Side-chain substitutions in a minibinder for a phosphopantetheine-binding protein

The starting design is a 68-residue minibinder that lays two helices against a phosphopantetheine-binding protein from Betaproteobacteria. Every structure and outcome here is an in silico prediction, and nothing has been measured.

Target sequence: MADTLEQLAQRIGMPVGELGSIRDGIVAMMVQVKPSLAQKTVELDTSFQDLGIDSMTLISIVFEVEEFFRIDIVGRHLDAVRTLGETVITVATLVVEKRGAQVNA

Starting binder sequence: SERERRREELREELRQIEELKEKTEARFEYEMERNGGNDEEAERRKERRMRFLDKLEEKVEKELAEVQ

Computed backbone of the complex, before any changes:
């Protein structure tokens, strides 16, 4: 049903190992903000609402993810991060964009 | 009561917003100290987060006033 990590990596143009590290980093930030998530299995298509993540908790998670990856999600992309998979795509896309911007500067 | 419960929820959201503002400022200070006192990316991130949180705070304050 949902795309696999490998399929997402191919679409983004990123090694699957690196995309896996991004996913793992996002999950680590989620657990840091809401420790009860350490006992749950979170799949790419799992919605944050189904995990019991309310709006304020989601904002906290997004802030931690932004700091971990040095990207800006709030203000442009917050409505696109409703599942783990959408968040992985958003973060990976922004990381690739940041790499391109640094090369051209 | 239902109205009082709603007011309590909104006040809790305001406390959480204030905490996020405090964390945003603390993170900015930490990044500036580690980067020699000049980090445009950190400054832009702080400004963006503070604008977002100010708007969110205004929305919650408006809702709280309507429940009272």

On the binder's first helix, Glu13, Gln16 and Ile17 rest against target Met56, Leu20 meets target Phe63, and Arg27 forms a salt bridge with target Glu67. On the second, Phe52 covers the target's Ile59, Val74 and Leu78, Leu53 leans on its Phe63, and Leu56 on its Met56. Binder Arg48 pairs with target Asp72, and Arg49 with target Glu66 and Glu67, while binder Arg45 lies near the like-charged target Arg70.

Each candidate makes substitutions in the incumbent, the leading binder at that point, and is compared with it. The starting design is the first incumbent.

Candidate 1. What follows from Leu20→Met/Arg49→Asp? Result: The modelled interface deteriorates sharply, and the binder can no longer be placed reliably. Leu20 had touched target Phe63. Arg49 had lain against that ring, hydrogen-bonded to its backbone and paired with target Glu66 and Glu67. Aspartate would bring negative charge to those acids, so repulsion is plausible, although this pair cannot separate the two substitutions.

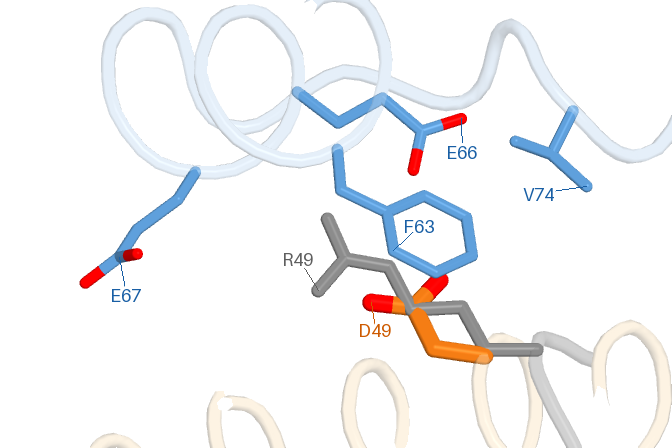
Arg49→Asp beside target Phe63, Glu66, Glu67 and Val74, with the old side chain gray, the new one orange and target residues blue, as in all close-ups. Throughout, dashed lines are the polar contacts of just the one model drawn; the description keeps to bonds found in a majority of the models.

Candidate 2. How does Leu53→His fare? Result: It is predicted to be very harmful, leaving no dependable bound arrangement. Leucine on the second helix gave target Phe63 a nonpolar neighbor. Histidine's flat, polar ring probably fits that space poorly and is costly to shield from water.

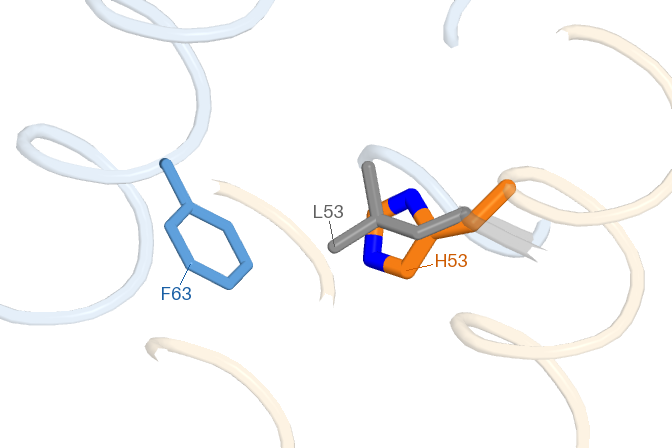
Leu53→His shown with target Phe63.

Candidate 3. What does Leu20→Glu do on the first helix? Result: It is predicted to impair binding. Glutamate keeps leucine's contact with target Phe63, and also touches and hydrogen-bonds to target Ser60. The new bond apparently does not repay the cost of putting a charge beside a hydrophobic ring.

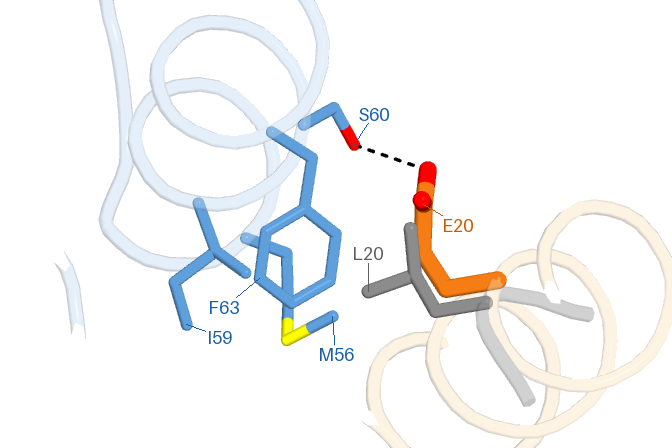
Leu20→Glu among target Met56, Ile59, Ser60 and Phe63.

Candidate 4. What is the effect of Glu31→Gln/Arg48→Asn? Result: The pair is predicted to boost binding, and becomes the incumbent. Glu31, on the first helix, had no lasting contact, whereas Gln31 hydrogen-bonds to target Glu67. Asn48 gives up arginine's salt bridge to target Asp72 and only grazes that residue and Val74. Elsewhere, binder Arg27 gains a salt bridge to target Glu64, and binder Arg45 to target Glu67. Replacing an acid with a hydrogen-bond donor may suit this acidic surface, but neither substitution can be credited alone.

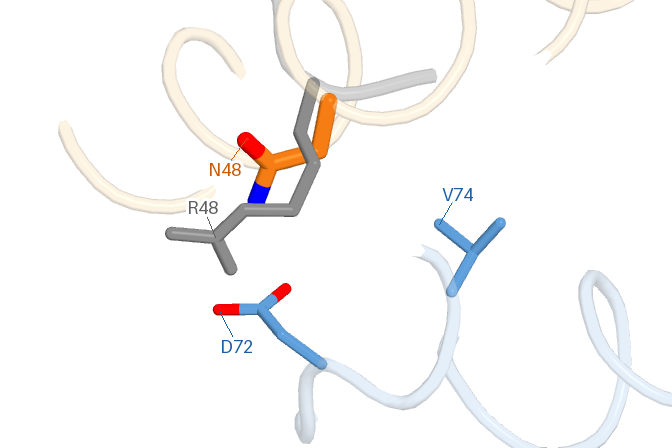
Arg48→Asn next to target Asp72 and Val74.

Candidate 5. What comes of Arg27→Lys/Phe52→Trp? Result: This is expected to hurt considerably. Lys27 keeps the salt bridge to target Glu64 and still touches Glu67, but no longer pairs with its charge. Trp52 meets the same target residues as phenylalanine did: Ile59, Val74 and Leu78. Weaker charge pairing, an oversized ring or both could be responsible.

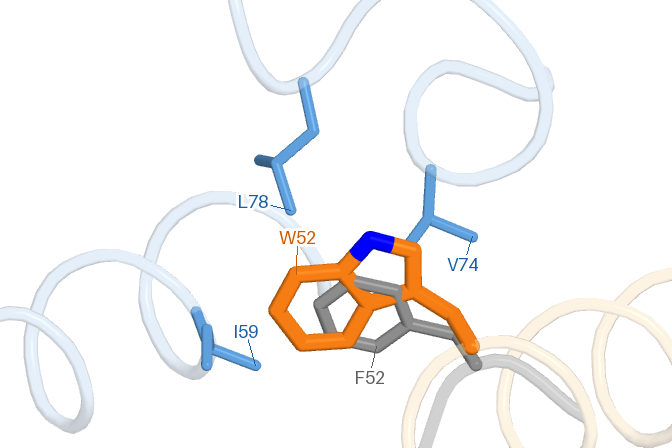
Phe52→Trp against target Ile59, Val74 and Leu78.

Candidate 6. Does Thr24→Met on the first helix change the prediction? Result: It is predicted to be harmless but no help, so the incumbent stays. Methionine settles against target Phe63, which threonine only brushed. Meanwhile binder Arg49 loses its hydrogen bond to that residue's backbone, and binder Arg45 shifts from lying against target Glu67 toward Arg70 and Ile71, near the like-charged Lys98. These changes may offset the added contact.

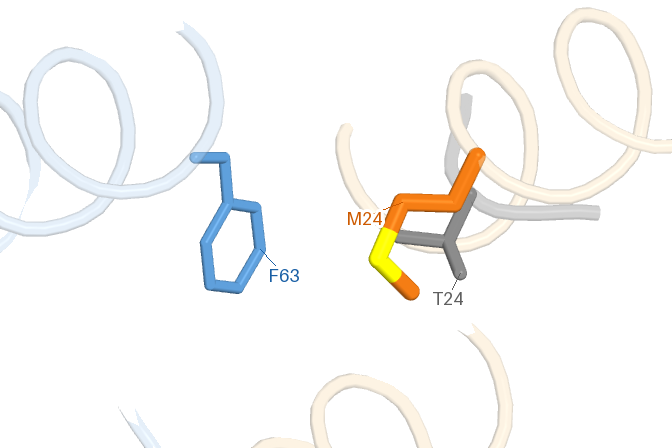
Thr24→Met shown with target Phe63.

Candidate 7. What about Asn38→Arg/Arg44→Gln? Result: The modelled interface is essentially unchanged, and the pair is not adopted. Binder position 38, in the loop between the helices, makes no persistent contact with either side chain. Position 44 just skims target Asp72 before and after. Both seem too peripheral to matter much, even though binder Arg45 loses its close fit against target Glu67.

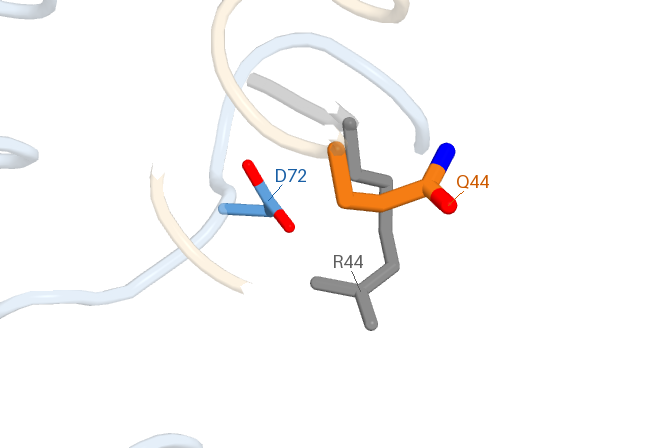
Arg44→Gln near target Asp72.

Candidate 8. What does Leu20→Met do by itself? Result: Predicted binding is about the same, and the incumbent keeps its leucine. Methionine retains target Phe63 and extends to Met56 and Ile59. Binder Glu13 also gains contact with target Met56, Arg45 reaches target Glu66, and Asn48 hydrogen-bonds to target Asp72, all without evident benefit. Position 20 seems to accept either hydrophobic chain. That points to Arg49→Asp as the trouble in candidate 1, although the incumbent has changed since then.

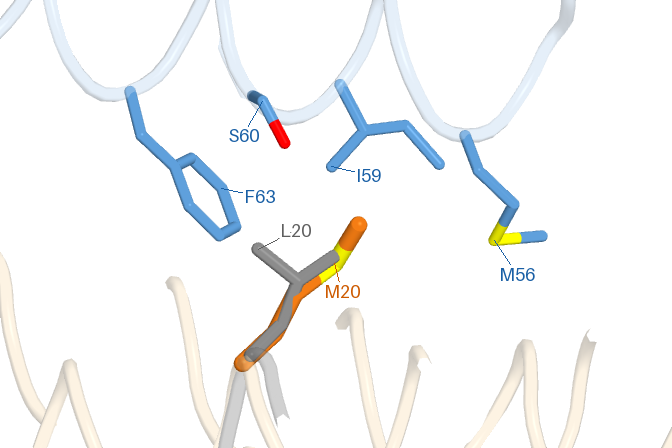
Leu20→Met among target Met56, Ile59, Ser60 and Phe63.

Candidate 9. How does the binder respond to Thr24→Val/Arg45→His? Result: The pair is predicted to diminish binding. Val24 makes fuller contact with target Phe63, but binder Leu20 loses its own. His45, on the second helix, lies against target Ile71 and Asp72 in place of arginine's salt bridge to Glu67, and binder Asn48 hydrogen-bonds to target Asp72. The lost charge pair and the lost leucine contact are both plausible causes.

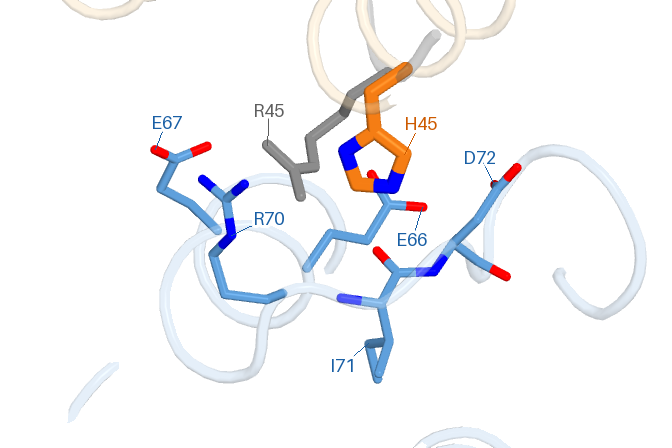
Arg45→His with target Glu66, Glu67, Arg70, Ile71 and Asp72.

Candidate 10. What happens with Glu41→Lys/Arg49→Leu? Result: It is predicted to impair binding severely, and no trustworthy complex emerges. In the incumbent, Glu41 on the second helix pairs with target Lys98, so lysine would turn attraction into repulsion. Leucine at 49 could offer no side-chain hydrogen bonds to target Glu66 or Glu67. Either might account for the loss.

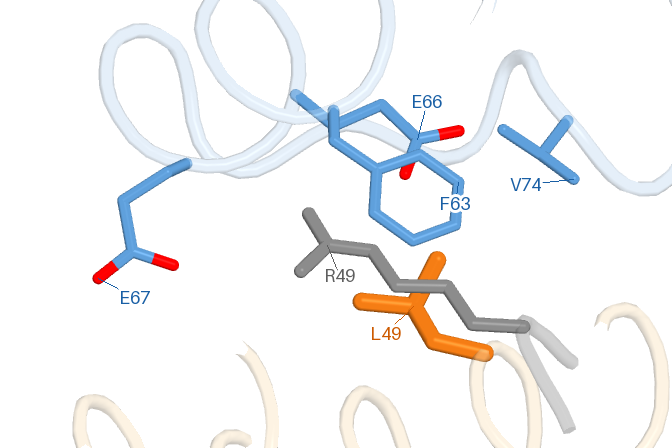
Arg49→Leu beside target Phe63, Glu66, Glu67 and Val74.

Candidate 11. What is predicted for Leu53→Gly? Result: The modelled interface deteriorates greatly. Leucine's contact with target Phe63 disappears, and glycine makes no stable contact in its place. Glycine also tends to destabilize helices. Together with the histidine result, this suggests that the position needs a well-fitting nonpolar side chain.

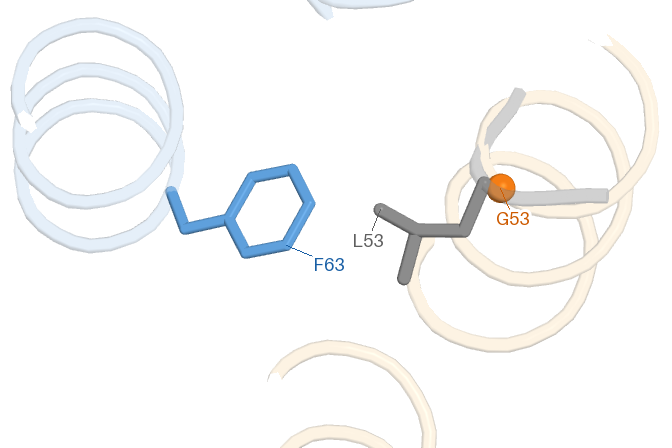
Leu53→Gly shown with target Phe63.

Candidate 12. Where does Arg45→Tyr/Phe52→Tyr lead? Result: It is expected to hurt a great deal. Tyr45 trades the salt bridge to target Glu67 for contact with the target's Arg70, Ile71 and Asp72, including hydrogen bonds to the backbone of Arg70 and Ile71. Tyr52 keeps phenylalanine's neighbors, target Ile59, Val74 and Leu78, but brings a hydroxyl to that nonpolar patch. Either change could be costly, and the new hydrogen bonds do not make up for the loss.

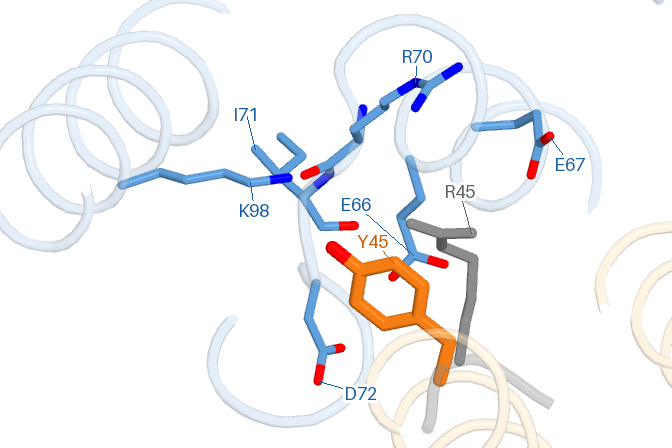
Arg45→Tyr with target Glu66, Glu67, Arg70, Ile71, Asp72 and Lys98.

Candidate 13. What does Arg45→Lys/Leu56→Asn bring? Result: A large drop in binding is predicted. Lys45 preserves the salt bridge to target Glu67 but not arginine's snug contact. Binder Asn56 only glances off target Met56 and Ile59, where leucine had rested firmly on the methionine. The binder also loses the pairing of Glu41 with target Lys98 and the close contact of Arg49 with target Glu67, while Asn48 gains a hydrogen bond to target Asp72 and touches Gly75. Reduced hydrophobic cover may matter, but the lysine cannot be cleared.

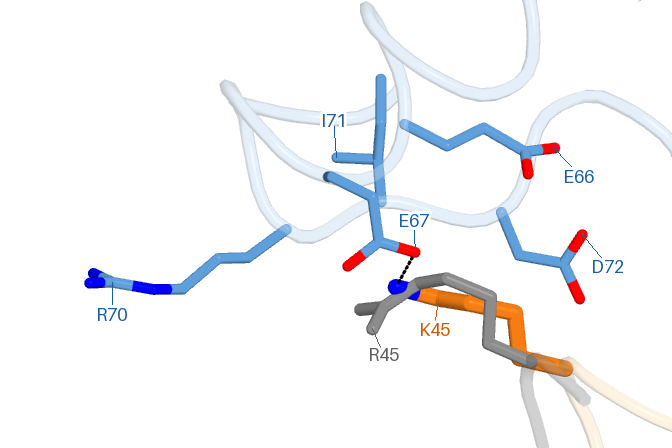
Arg45→Lys with target Glu66, Glu67, Arg70, Ile71 and Asp72.

Candidate 14. How does Arg45→Ile fare alone? Result: It is predicted to be highly harmful. Isoleucine loses the salt bridge to target Glu67 and makes only faint contact with Glu66, Ile71 and Asp72, though binder Asn48 again hydrogen-bonds to target Asp72. This candidate isolates position 45. A long, positively charged side chain appears to suit it, and the paired histidine, tyrosine and lysine results are consistent with a preference for arginine.

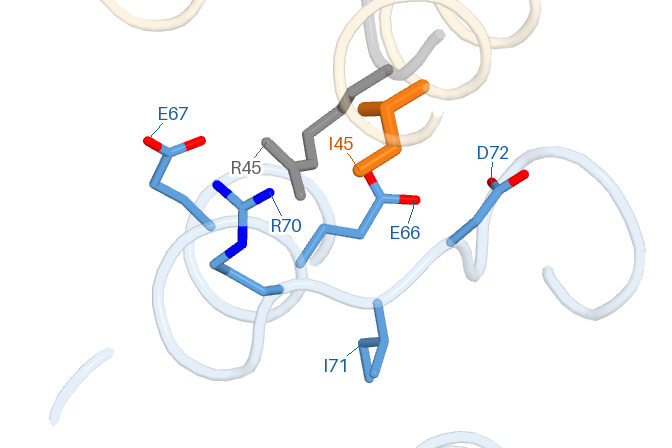
Arg45→Ile with target Glu66, Glu67, Arg70, Ile71 and Asp72.

Candidate 15. What is the outcome of Leu20→Glu/Arg49→Phe? Result: Binding is predicted to diminish steeply, and the binder's placement becomes uncertain. Glutamate beside target Phe63 was already unfavorable in candidate 3. Phenylalanine at 49 cannot reproduce arginine's polar bonds to target Glu66 and Glu67, which may add to the damage.

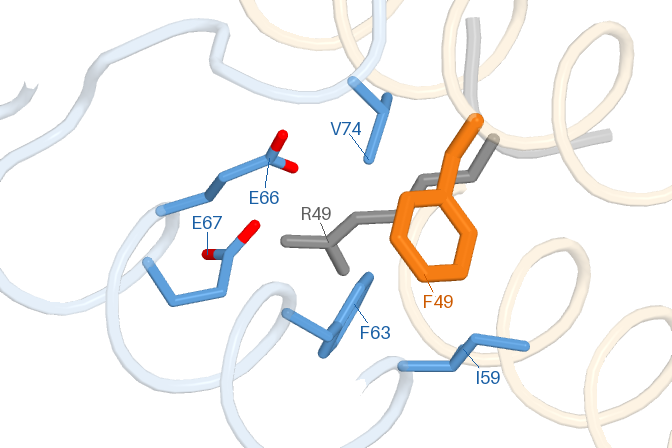
Arg49→Phe beside target Ile59, Phe63, Glu66, Glu67 and Val74.

Candidate 16. What does Phe52→Lys do? Result: It is expected to hurt badly, with no convincing bound structure. Phenylalanine had covered target Ile59, Val74 and Leu78. Lysine would put a flexible, charged chain on that oily patch, probably sacrificing both fit and hydrophobic burial.

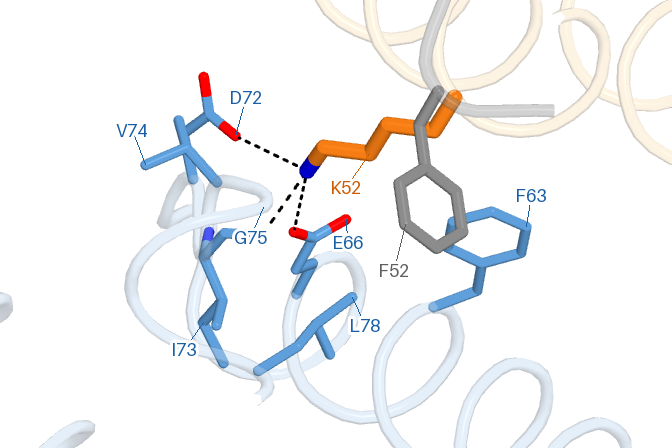
Phe52→Lys among target Phe63, Glu66, Asp72, Ile73, Val74, Gly75 and Leu78.

Candidate 17. What follows from Arg27→Met/Leu53→Val? Result: The modelled interface deteriorates markedly. Met27 still touches target Glu67 but forfeits the salt bridges to it and Glu64. Val53 still reaches target Phe63, though it is shorter than leucine and less suited to a helix. Binder Asn48 gains a hydrogen bond to target Asp72. Lost charge pairing and a looser nonpolar fit may both contribute.

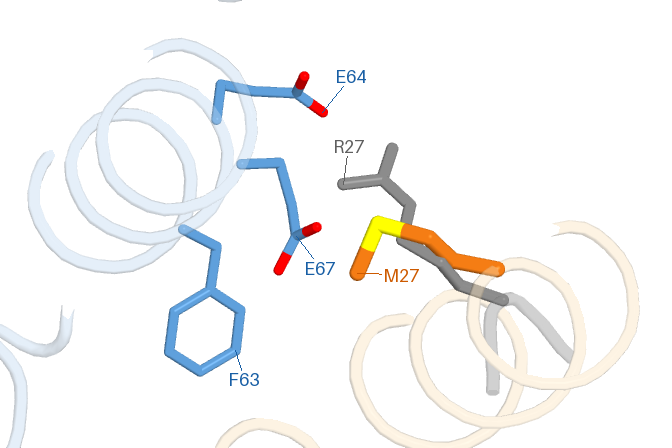
Arg27→Met near target Phe63, Glu64 and Glu67.

Candidate 18. What is the effect of Arg49→Gln? Result: It is predicted to improve binding, and becomes the incumbent. Glutamine stays against target Phe63, loses the bond to its backbone, and replaces the salt bridges to target Glu66 and Glu67 with hydrogen bonds. Binder Arg45 now also lies against target Glu66. Positive charge is evidently unnecessary at 49. A neutral amide may satisfy the acids while crowding the nearby binder arginines less, and it can donate hydrogen bonds that aspartate, leucine and phenylalanine side chains cannot.

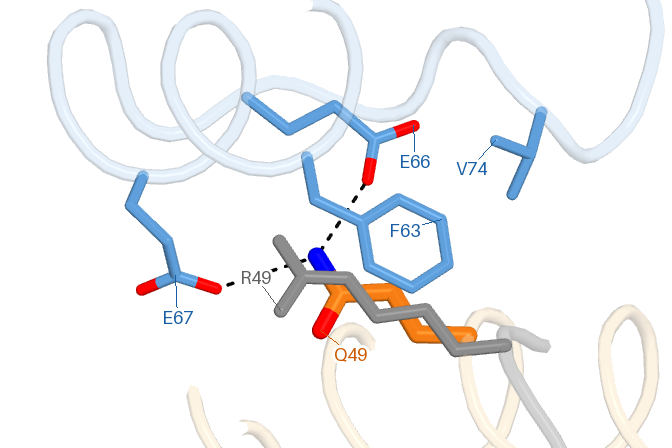
Arg49→Gln beside target Phe63, Glu66, Glu67 and Val74.

The best design overall is candidate 18, which carries Glu31→Gln/Arg48→Asn/Arg49→Gln. It is predicted to bind far better than the starting design, and its interface is modelled with confidence.

Final binder sequence: SERERRREELREELRQIEELKEKTEARFEYQMERNGGNDEEAERRKENQMRFLDKLEEKVEKELAEVQ

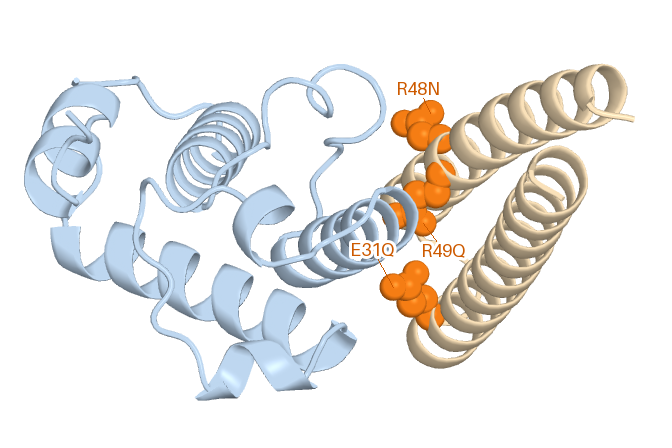
The final complex, with the target pale blue, the binder pale orange and side chains that differ from the start as orange spheres.

For this target, the predictions favor a hydrophobic center with well-matched polar groups beside it. Binder Phe52 covers target Ile59, Phe63, Val74 and Leu78, while Leu53 and either leucine or methionine at 20 meet target Phe63. Binder Gln16 and Ile17 rest on target Met56. The target's acidic stretch of Glu64, Glu66 and Glu67 is best served by arginines at binder positions 27 and 45 and glutamines at 31 and 49. At the edge, binder Glu41 pairs with target Lys98 and Asn48 hydrogen-bonds to target Asp72. Of these polar choices, only those at 45 and 49 were tested singly.

The predictions argue against charge at binder positions 20 and 52, histidine or glycine at 53, and isoleucine at 45. More tentatively, since the evidence comes from pairs, they disfavor larger rings at 52, acidic or nonpolar residues at 49, and replacing Arg27, Glu41 or Leu56. Added contact alone, as with methionine at 20 or 24, brings no predicted gain.